A histidine stands on a helix at this site on the target, a sulfurtransferase from Deltaproteobacteria bacterium RIFOXYD12_FULL_57_12. Its ring can both pack and hydrogen-bond, and around it lie greasy valines and positively charged side chains. The binder is a 112-residue nanobody. All structures and binding effects here are computed, not measured, and may be mistaken.

Target sequence: MNEWLELAGKRYELNCKGYLIDMSLWDEPLLSWFATQEQIQITSDHRQVIDFLRNYFSEKKGHPVVRMISTAMHEILGPDKGSVKYFHILFPGGIHQAFKVAGLPMQHSCC

Starting nanobody: EVQLVESGGGLVQAGGSLRLSCVASGITFGDDYTAWYRQPPGNERDWVATIVGSETFYADSVKGRFTVSRDNAKNTLYLQMNSLEPEDTATYYCWDDEHEIWGQGTLVTVSS

The two are predicted to dock like this:
Amino acid sequence: MNEWLELAGKRYELNCKGYLIDMSLWDEPLLSWFATQEQIQITSDHRQVIDFLRNYFSEKKGHPVVRMISTAMHEILGPDKGSVKYFHILFPGGIHQAFKVAGLPMQHSCC
Amino acid sequence: EVQLVESGGGLVQAGGSLRLSCVASGITFGDDYTAWYRQPPGNERDWVATIVGSETFYADSVKGRFTVSRDNAKNTLYLQMNSLEPEDTATYYCWDDEHEIWGQGTLVTVSS
């Protein structure tokens, strides 16, 4: 059962697990709302990882695995931040939390 | 057939301990990013702990109480849960990121 979310006069359809249905609607108000729900304070590092996730999905039509994300973080954020440890600092809820916040489709959409 | 099968759940009193197992068949864990998640009744599935290679990571709510480990000779992921609290009541799931597969879950109930 999908849900509708309205922020500042714009509507977003979410699936039963809170994932955005249409990636093209993802924007700053929605990101802020996701961050509040997930209890994350969005930093520039979060934004760069989110940009990687969204670009990867748009190009490959699939979710990256954790080793691809940490490799990208190493290149984008530098060696000190290019680790699974730092990924879990940014996204304490793990990889599926990061996908949701980034507005990617749910992996194995089983609603 | 590829599958992950969790076991070791059950009813335990607050303050008690349980060890969960997740046996993989059809795949080998190796150094994969593997994790435990839990889904409390009526709630979303929450991340609990990860082991990848030799590194481990824990959600704040379980740090110091839970330990994730892997025995590659047995192709088994473990979660040692100590000092259990009623808030730990959930169905616990095993996840392998490289193969994008969930286990079927094992129920843990912690009574006060």
């Amino acid at each position: 059962m999908n849900e509708w979310l309205e922020l500042a006069g714009k509507r977003y359809e979410l699936n039963c697990k809170g994932y955005l249905i249409d990636m093209s609607l993802w924007d700053e108000p929605l990101l802020s709302w996701f961050a509040t729900q997930e209890q994350i304070q969005i930093t520039s590092d979060h934004r760069q990882v989110i940009d990687f996730l969204r670009n990867y999905f748009s190009e490959k039509k699939g979710h990256p695995v954790v080793r691809m994300i940490s490799t990208a973080m190493h290149e984008i954020l530098g060696p000190d931040k290019g680790s699974v440890k730092y990924f879990h600092i940014l996204f304490p809820g793990g990889i599926h939390q990061a996908f949701k916040v980034a507005g990617l489709p749910m992996q194995h959409s089983c609603c | 057939e590829v599958q992950l099968v969790e076991s070791g759940g059950g009813l335990v009193q607050a303050g008690g301990s349980l060890r969960l197992s997740c046996v993989a068949s059809g795949i080998t864990f190796g150094d994969d990013y593997t994790a435990w998640y839990r889904q409390p009744p009526g709630n979303e599935r929450d991340w609990v702990a990860t082991i990848v290679g030799s590194e481990t990571f824990y959600a704040d709510s379980v740090k110091g109480r839970f330990t994730v480990s892997r025995d590659n000779a047995k192709n088994t992921l473990y979660l040692q849960m100590n000092s259990l609290e009623p808030e730990d009541t959930a169905t616990y799931y095993c996840w392998d990121d490289e193969h994008e597969i969930w286990g079927q879950g094992t129920l843990v109930t912690v009574s006060s």

Numbering is sequential along each chain, with no antibody scheme. The histidine is the target's H88. At the start, the binder's Y33 in CDR1 hydrogen-bonds to it and rests on target V66 and V84, while framework W47 and CDR2's F57 lie against it. In CDR3, D97 and E98 engage the target's V65–R67 stretch.

Every swap is in the binder. Each round is compared with the incumbent, the best design so far, and its swaps carry forward only if it takes over.

## Round 1: T50K

T50K is far inferior by the score. The binder's T50, in CDR2, only grazes target H88, and with lysine there the complex has no reliable predicted pose. A long, charged chain may be hard to fit beside the histidine.

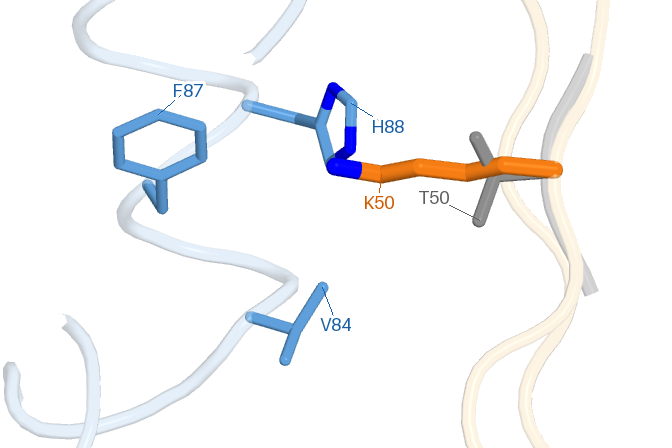
T50K overlaid on the earlier pose near target V84, F87 and H88, with the old side chain gray, the new one orange and target residues blue. In every panel, a dashed line is a polar contact in that particular model; the discussion ignores those that don't recur across predictions.

## Round 2: Y33T+T50V+E100S

With Y33T+T50V+E100S, the score puts the design well below the incumbent. The swaps remove the ring against target V66 and V84, a hydroxyl near H88, and the CDR3 glutamate that hydrogen-bonds to target Q107. The placement becomes uncertain, and no one swap can be blamed.

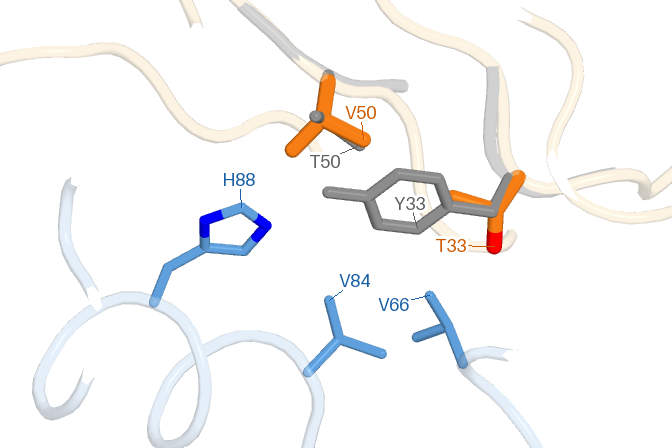
Y33T and T50V laid onto the earlier pose, with target V66, V84 and H88.

## Round 3: F57Q

F57Q proves greatly inferior. The phenylalanine spans target V84, K85 and H88, whereas the glutamine variant finds no dependable pose. A flexible, neutral amide plausibly gives up that packing and offers little in exchange.

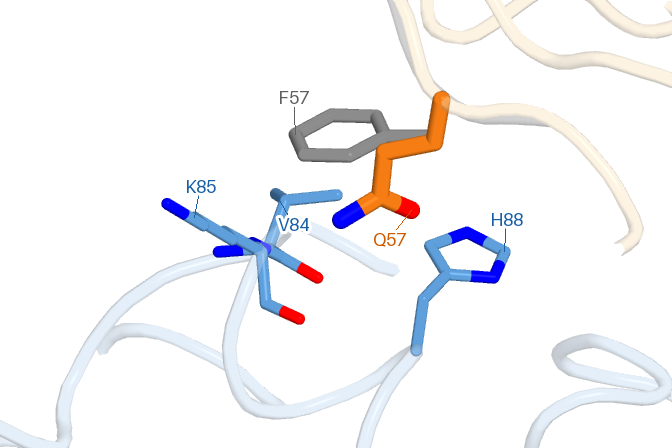
F57Q on the earlier pose, beside target V84, K85 and H88.

## Round 4: Y33F

By the score, Y33F is inferior. Phenylalanine keeps the ring that covers target V66 and V84 but lacks the hydroxyl that bonds to H88. The model no longer places the binder with confidence, suggesting that a ring in this arrangement benefits from its polar tip.

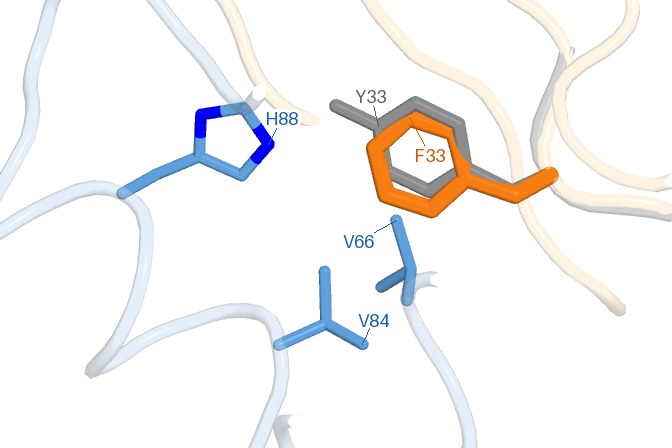
Y33F superimposed on the earlier pose, with target V66, V84 and H88.

## Round 5: F57R+D97N+E98Q

F57R+D97N+E98Q is inferior by a wide margin. Binder D97 packs against target V65 and V66 and hydrogen-bonds to the V66 backbone, while E98 forms a salt bridge with target R67. Both acids become neutral, and an arginine replaces the ring beside target K85. No firm pose emerges. The shift toward positive charge may suit this basic surface poorly, though the swaps are not separated.

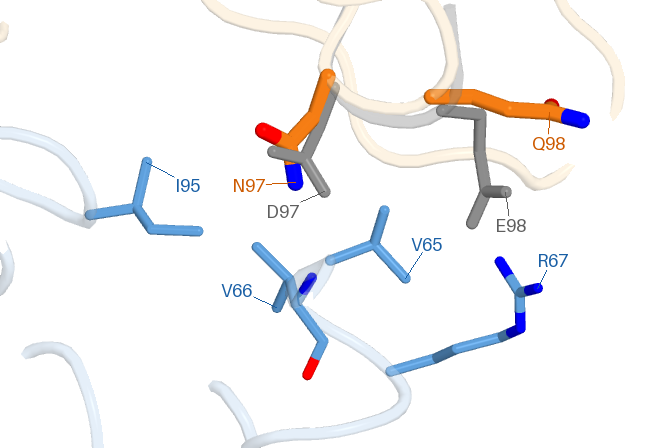
D97N and E98Q set on the earlier pose, among target V65, V66, R67 and I95.

## Round 6: Y33E+H99N+E100Q

The score rates Y33E+H99N+E100Q inferior. A charge replaces the ring on the target's valines, and binder E100, the partner of target Q107, loses its charge. Binder H99, in CDR3, has no stable contact to lose. With the variant's pose unresolved, the cost cannot be divided among them.

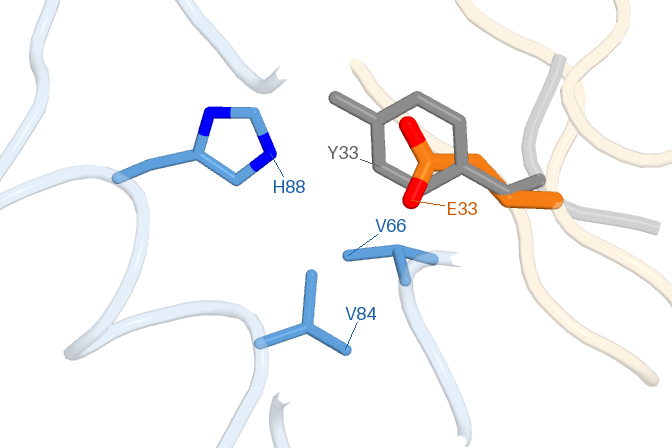
Y33E with target V66, V84 and H88.

## Round 7: G53D

G53D is superior by the score and becomes the incumbent. The CDR2 glycine makes no lasting contact, but aspartate reaches target R67 and forms a salt bridge. Arginine's broad guanidinium group can serve more than one acid, so the gain probably comes from adding a partner without sacrificing a contacting side chain.

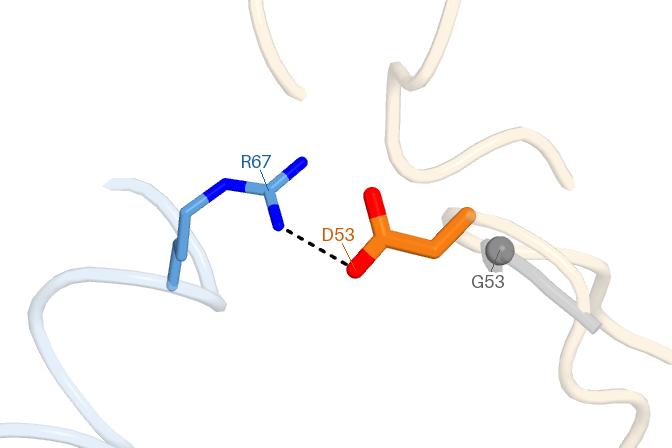
G53D and target R67.

## Round 8: Y33F

Y33F, now alongside D53, comes out far inferior. The hydroxyl that bonds to target H88 is again removed, and again no trustworthy pose results. The added salt bridge apparently cannot compensate.

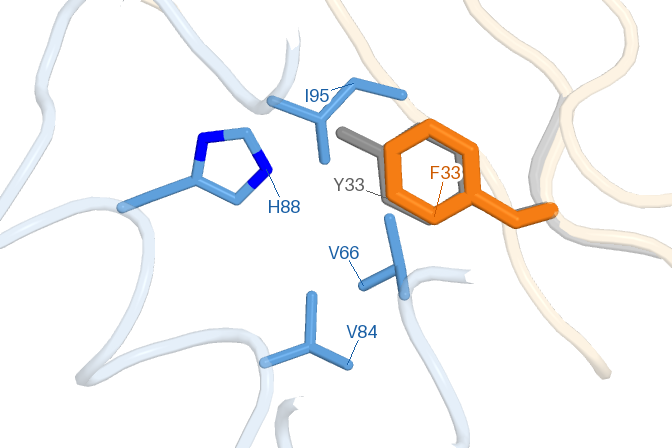
Y33F overlaid on the earlier pose, with target V66, V84, H88 and I95.

## Round 9: Y33F+F57L+E100I

For Y33F+F57L+E100I, the result is a heavily inferior score. The swaps remove side-chain hydrogen bonds to target H88 and Q107 and shrink the residue lying on V84 and K85. The binder's position is left in doubt. Y33F alone already does comparable damage, so we learn little about the other two.

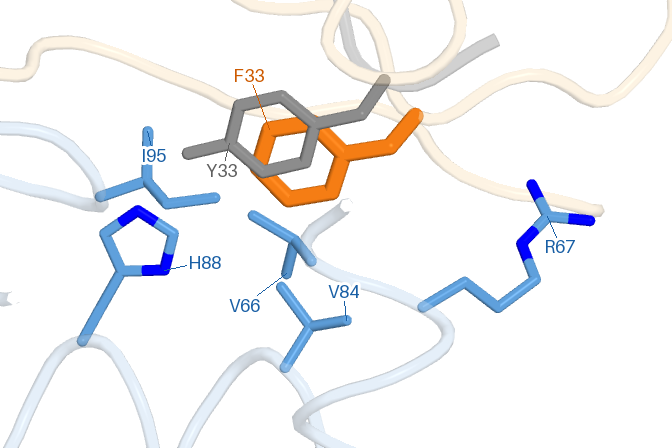
Y33F among target V66, R67, V84, H88 and I95.

## Round 10: Y33Q

Y33Q leaves the design far inferior to the incumbent. Glutamine could in principle hydrogen-bond to target H88 as tyrosine does, yet the prediction settles on no clear pose. Its polar amide is probably a poor cover for target V66 and V84.

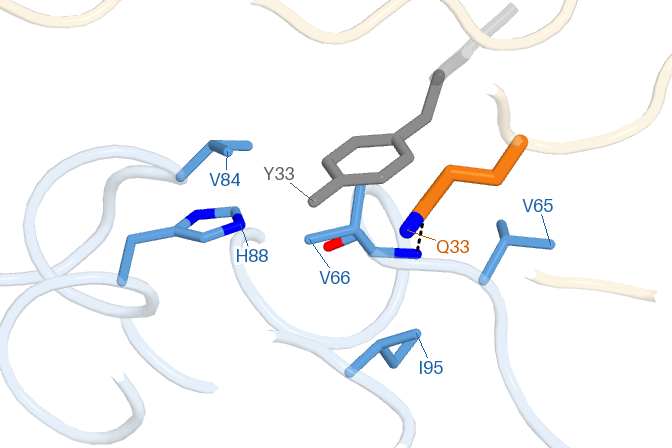
Y33Q with target V65, V66, V84, H88 and I95.

## Round 11: D97S+H99N+E100A

D97S+H99N+E100A is sharply inferior by the score. CDR3 loses the carboxylate that bonds to the target's V66 backbone and the one that bonds to Q107, and the pose becomes unreliable. Either loss could matter, as could a change in the loop's shape.

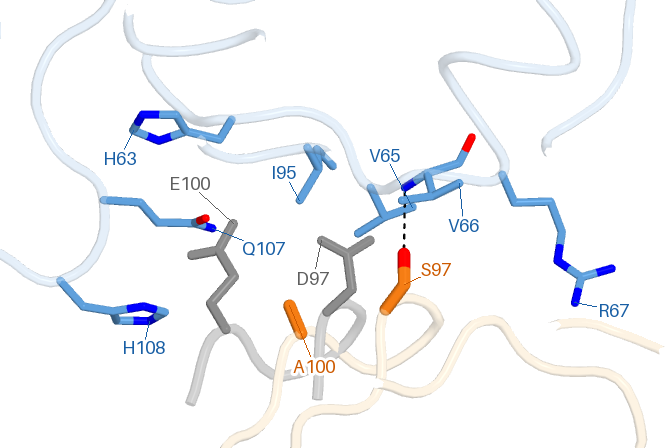
D97S and E100A with target H63, V65, V66, R67, I95, Q107 and H108.

## Round 12: F57D

The score finds F57D superior, and it joins D53 in the incumbent. Phenylalanine at this stage packs against target V84 and K85. Aspartate gives up V84 but stays against K85, forms a salt bridge with it and hydrogen-bonds to H88. Binder T50 also settles against H88. Charge pairing seems to repay the lost ring, which the neutral glutamine of round 3 could not offer.

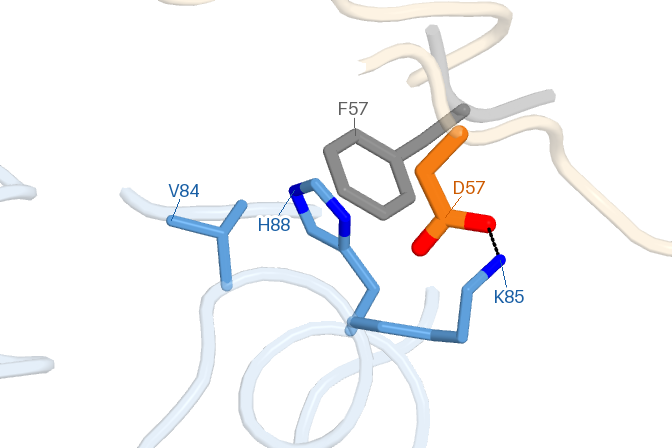
F57D beside target V84, K85 and H88.

## Round 13: Y33I

Y33I turns out far inferior. The tyrosine now packs against target V66, V84 and H88 and still hydrogen-bonds to the histidine, while the isoleucine variant has no convincing pose. Isoleucine is chemically suited to valines, but with these neighbours it may not make up for the lost reach to H88.

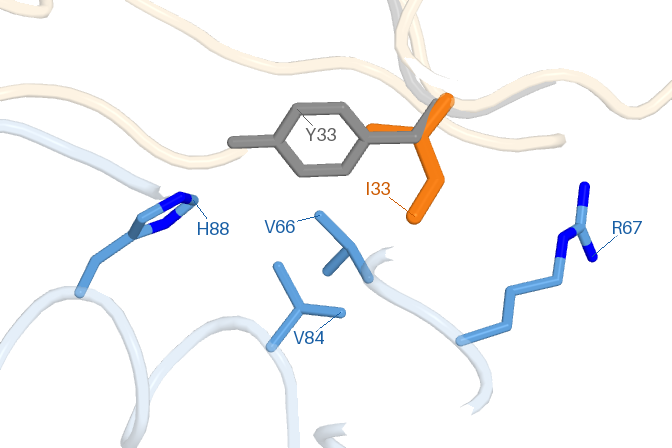
Y33I laid onto the earlier pose, with target V66, R67, V84 and H88.

## Round 14: D31F+Y33H+E100R

By the score, D31F+Y33H+E100R is much inferior. Binder D31, in CDR1, bonds to target R67 through its backbone, which phenylalanine could in principle also do. Histidine offers the target's valines a smaller, more polar ring, and arginine reverses the charge beside target Q107. Without a credible pose, the cause stays open.

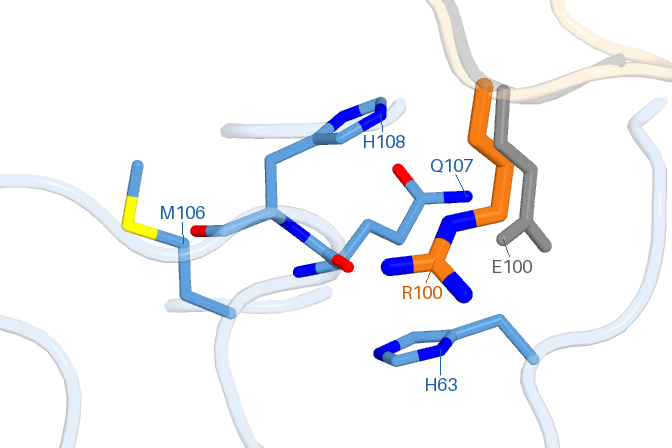
E100R on the earlier pose, near target H63, M106, Q107 and H108.

## Round 15: E98D

E98D is about level by the score, so the incumbent stays. The acid is one methylene shorter but keeps the salt bridge to target R67. Elsewhere, binder Y37 stops packing against target H96. Side-chain length seems to matter little here.

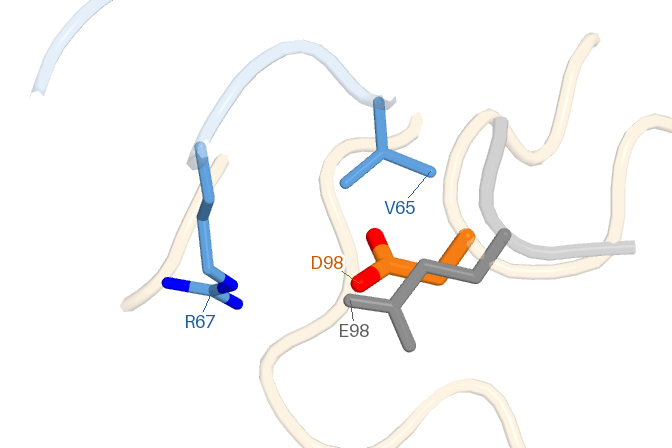
E98D with target V65 and R67.

## Round 16: Y33I+D57F+E98D

Y33I+D57F+E98D is far superior by the score and takes over as incumbent. Binder I33 lacks the hydrogen bond to target H88 but packs against V66, R67 and V84. The restored F57 trades aspartate's polar bonds for packing across target V84, K85 and H88. Binder D98 keeps the salt bridge to R67 and also lies against it.

The whole pose shifts. In the framework, N43 gains a hydrogen bond to target K17, and E44 both bonds to and packs against target Y19. Three links disappear: binder Y37's hydrogen bond to H96, E44's salt bridge to target K100, and D53's salt bridge to R67.

Alone, Y33I was far inferior and E98D made little difference, while aspartate had beaten phenylalanine at 57. The gain therefore appears to depend on the combination. Perhaps I33 and F57 share the valine patch while F57 covers H88, but no swap can claim sole credit.

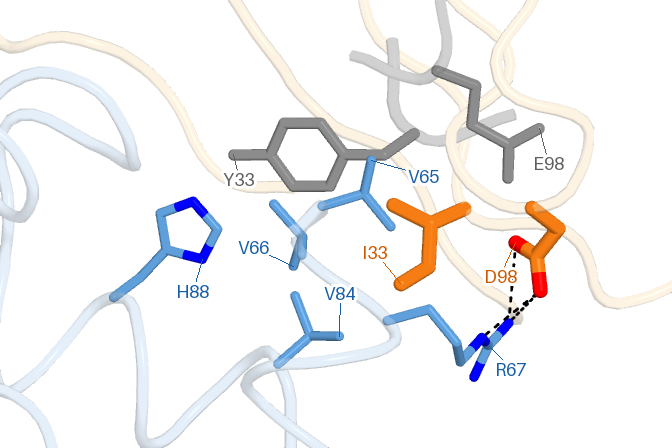
Y33I and E98D with target V65, V66, R67, V84 and H88.

## Round 17: D97M

With D97M, the design is far inferior by the score. Binder D97 packs against target V65 and V66 and now hydrogen-bonds to the backbone of both V66 and R67. Methionine might pack, but it cannot replace a carboxylate's hold on backbone amides, which likely explains why no secure pose remains.

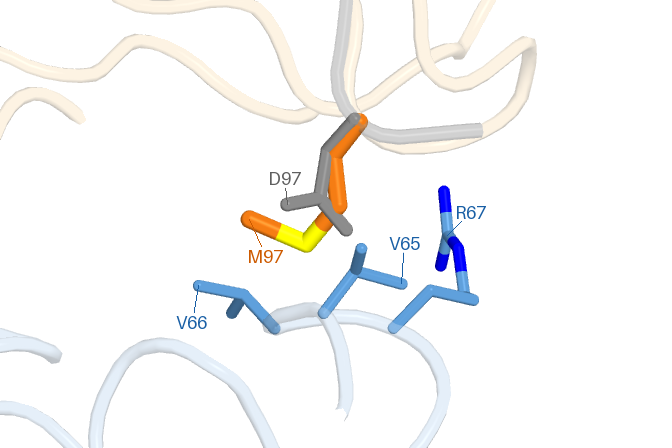
D97M overlaid on the earlier pose, with target V65, V66 and R67.

## What this target wants

The best design overall comes from round 16. It differs from the start by Y33I+G53D+E98D, with F57 back in place. It is far superior to the start by the score, and its interface is predicted with confidence.

Final nanobody: EVQLVESGGGLVQAGGSLRLSCVASGITFGDDITAWYRQPPGNERDWVATIVDSETFYADSVKGRFTVSRDNAKNTLYLQMNSLEPEDTATYYCWDDDHEIWGQGTLVTVSS

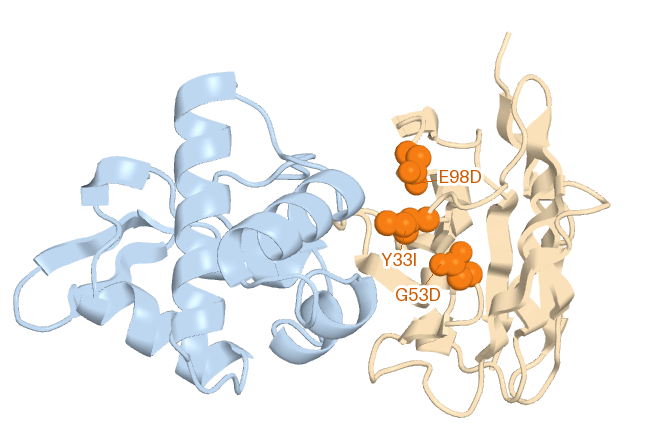
The whole final complex, with the target pale blue, the binder pale orange and side chains that differ from the start as orange spheres.

The predictions favor nonpolar cover for target V66, V84 and H88, supplied by binder I33, F57, W47 and V52. Positions 33 and 57 are best chosen together. With tyrosine at 33, aspartate at 57 is preferred, pairing with target K85. Isoleucine at 33 succeeds only in the design that also has F57 and D98.

They also favor acids along the target's V65–R67 stretch: aspartate at binder 97 for the backbone, and an acid at 98 for R67. D53 helps in the earlier pose, but its value after the shift is untested. At the edge, the binder's polar N43 and E44 meet target K17 and Y19, and Y37 packs against H96, though none is tested by a swap.

The predictions argue against lysine at binder 50, glutamine at 33 or 57, phenylalanine at 33 and methionine at 97. Every design that removes the acid at 100 is also inferior, but always alongside other swaps, so that position's needs remain uncertain.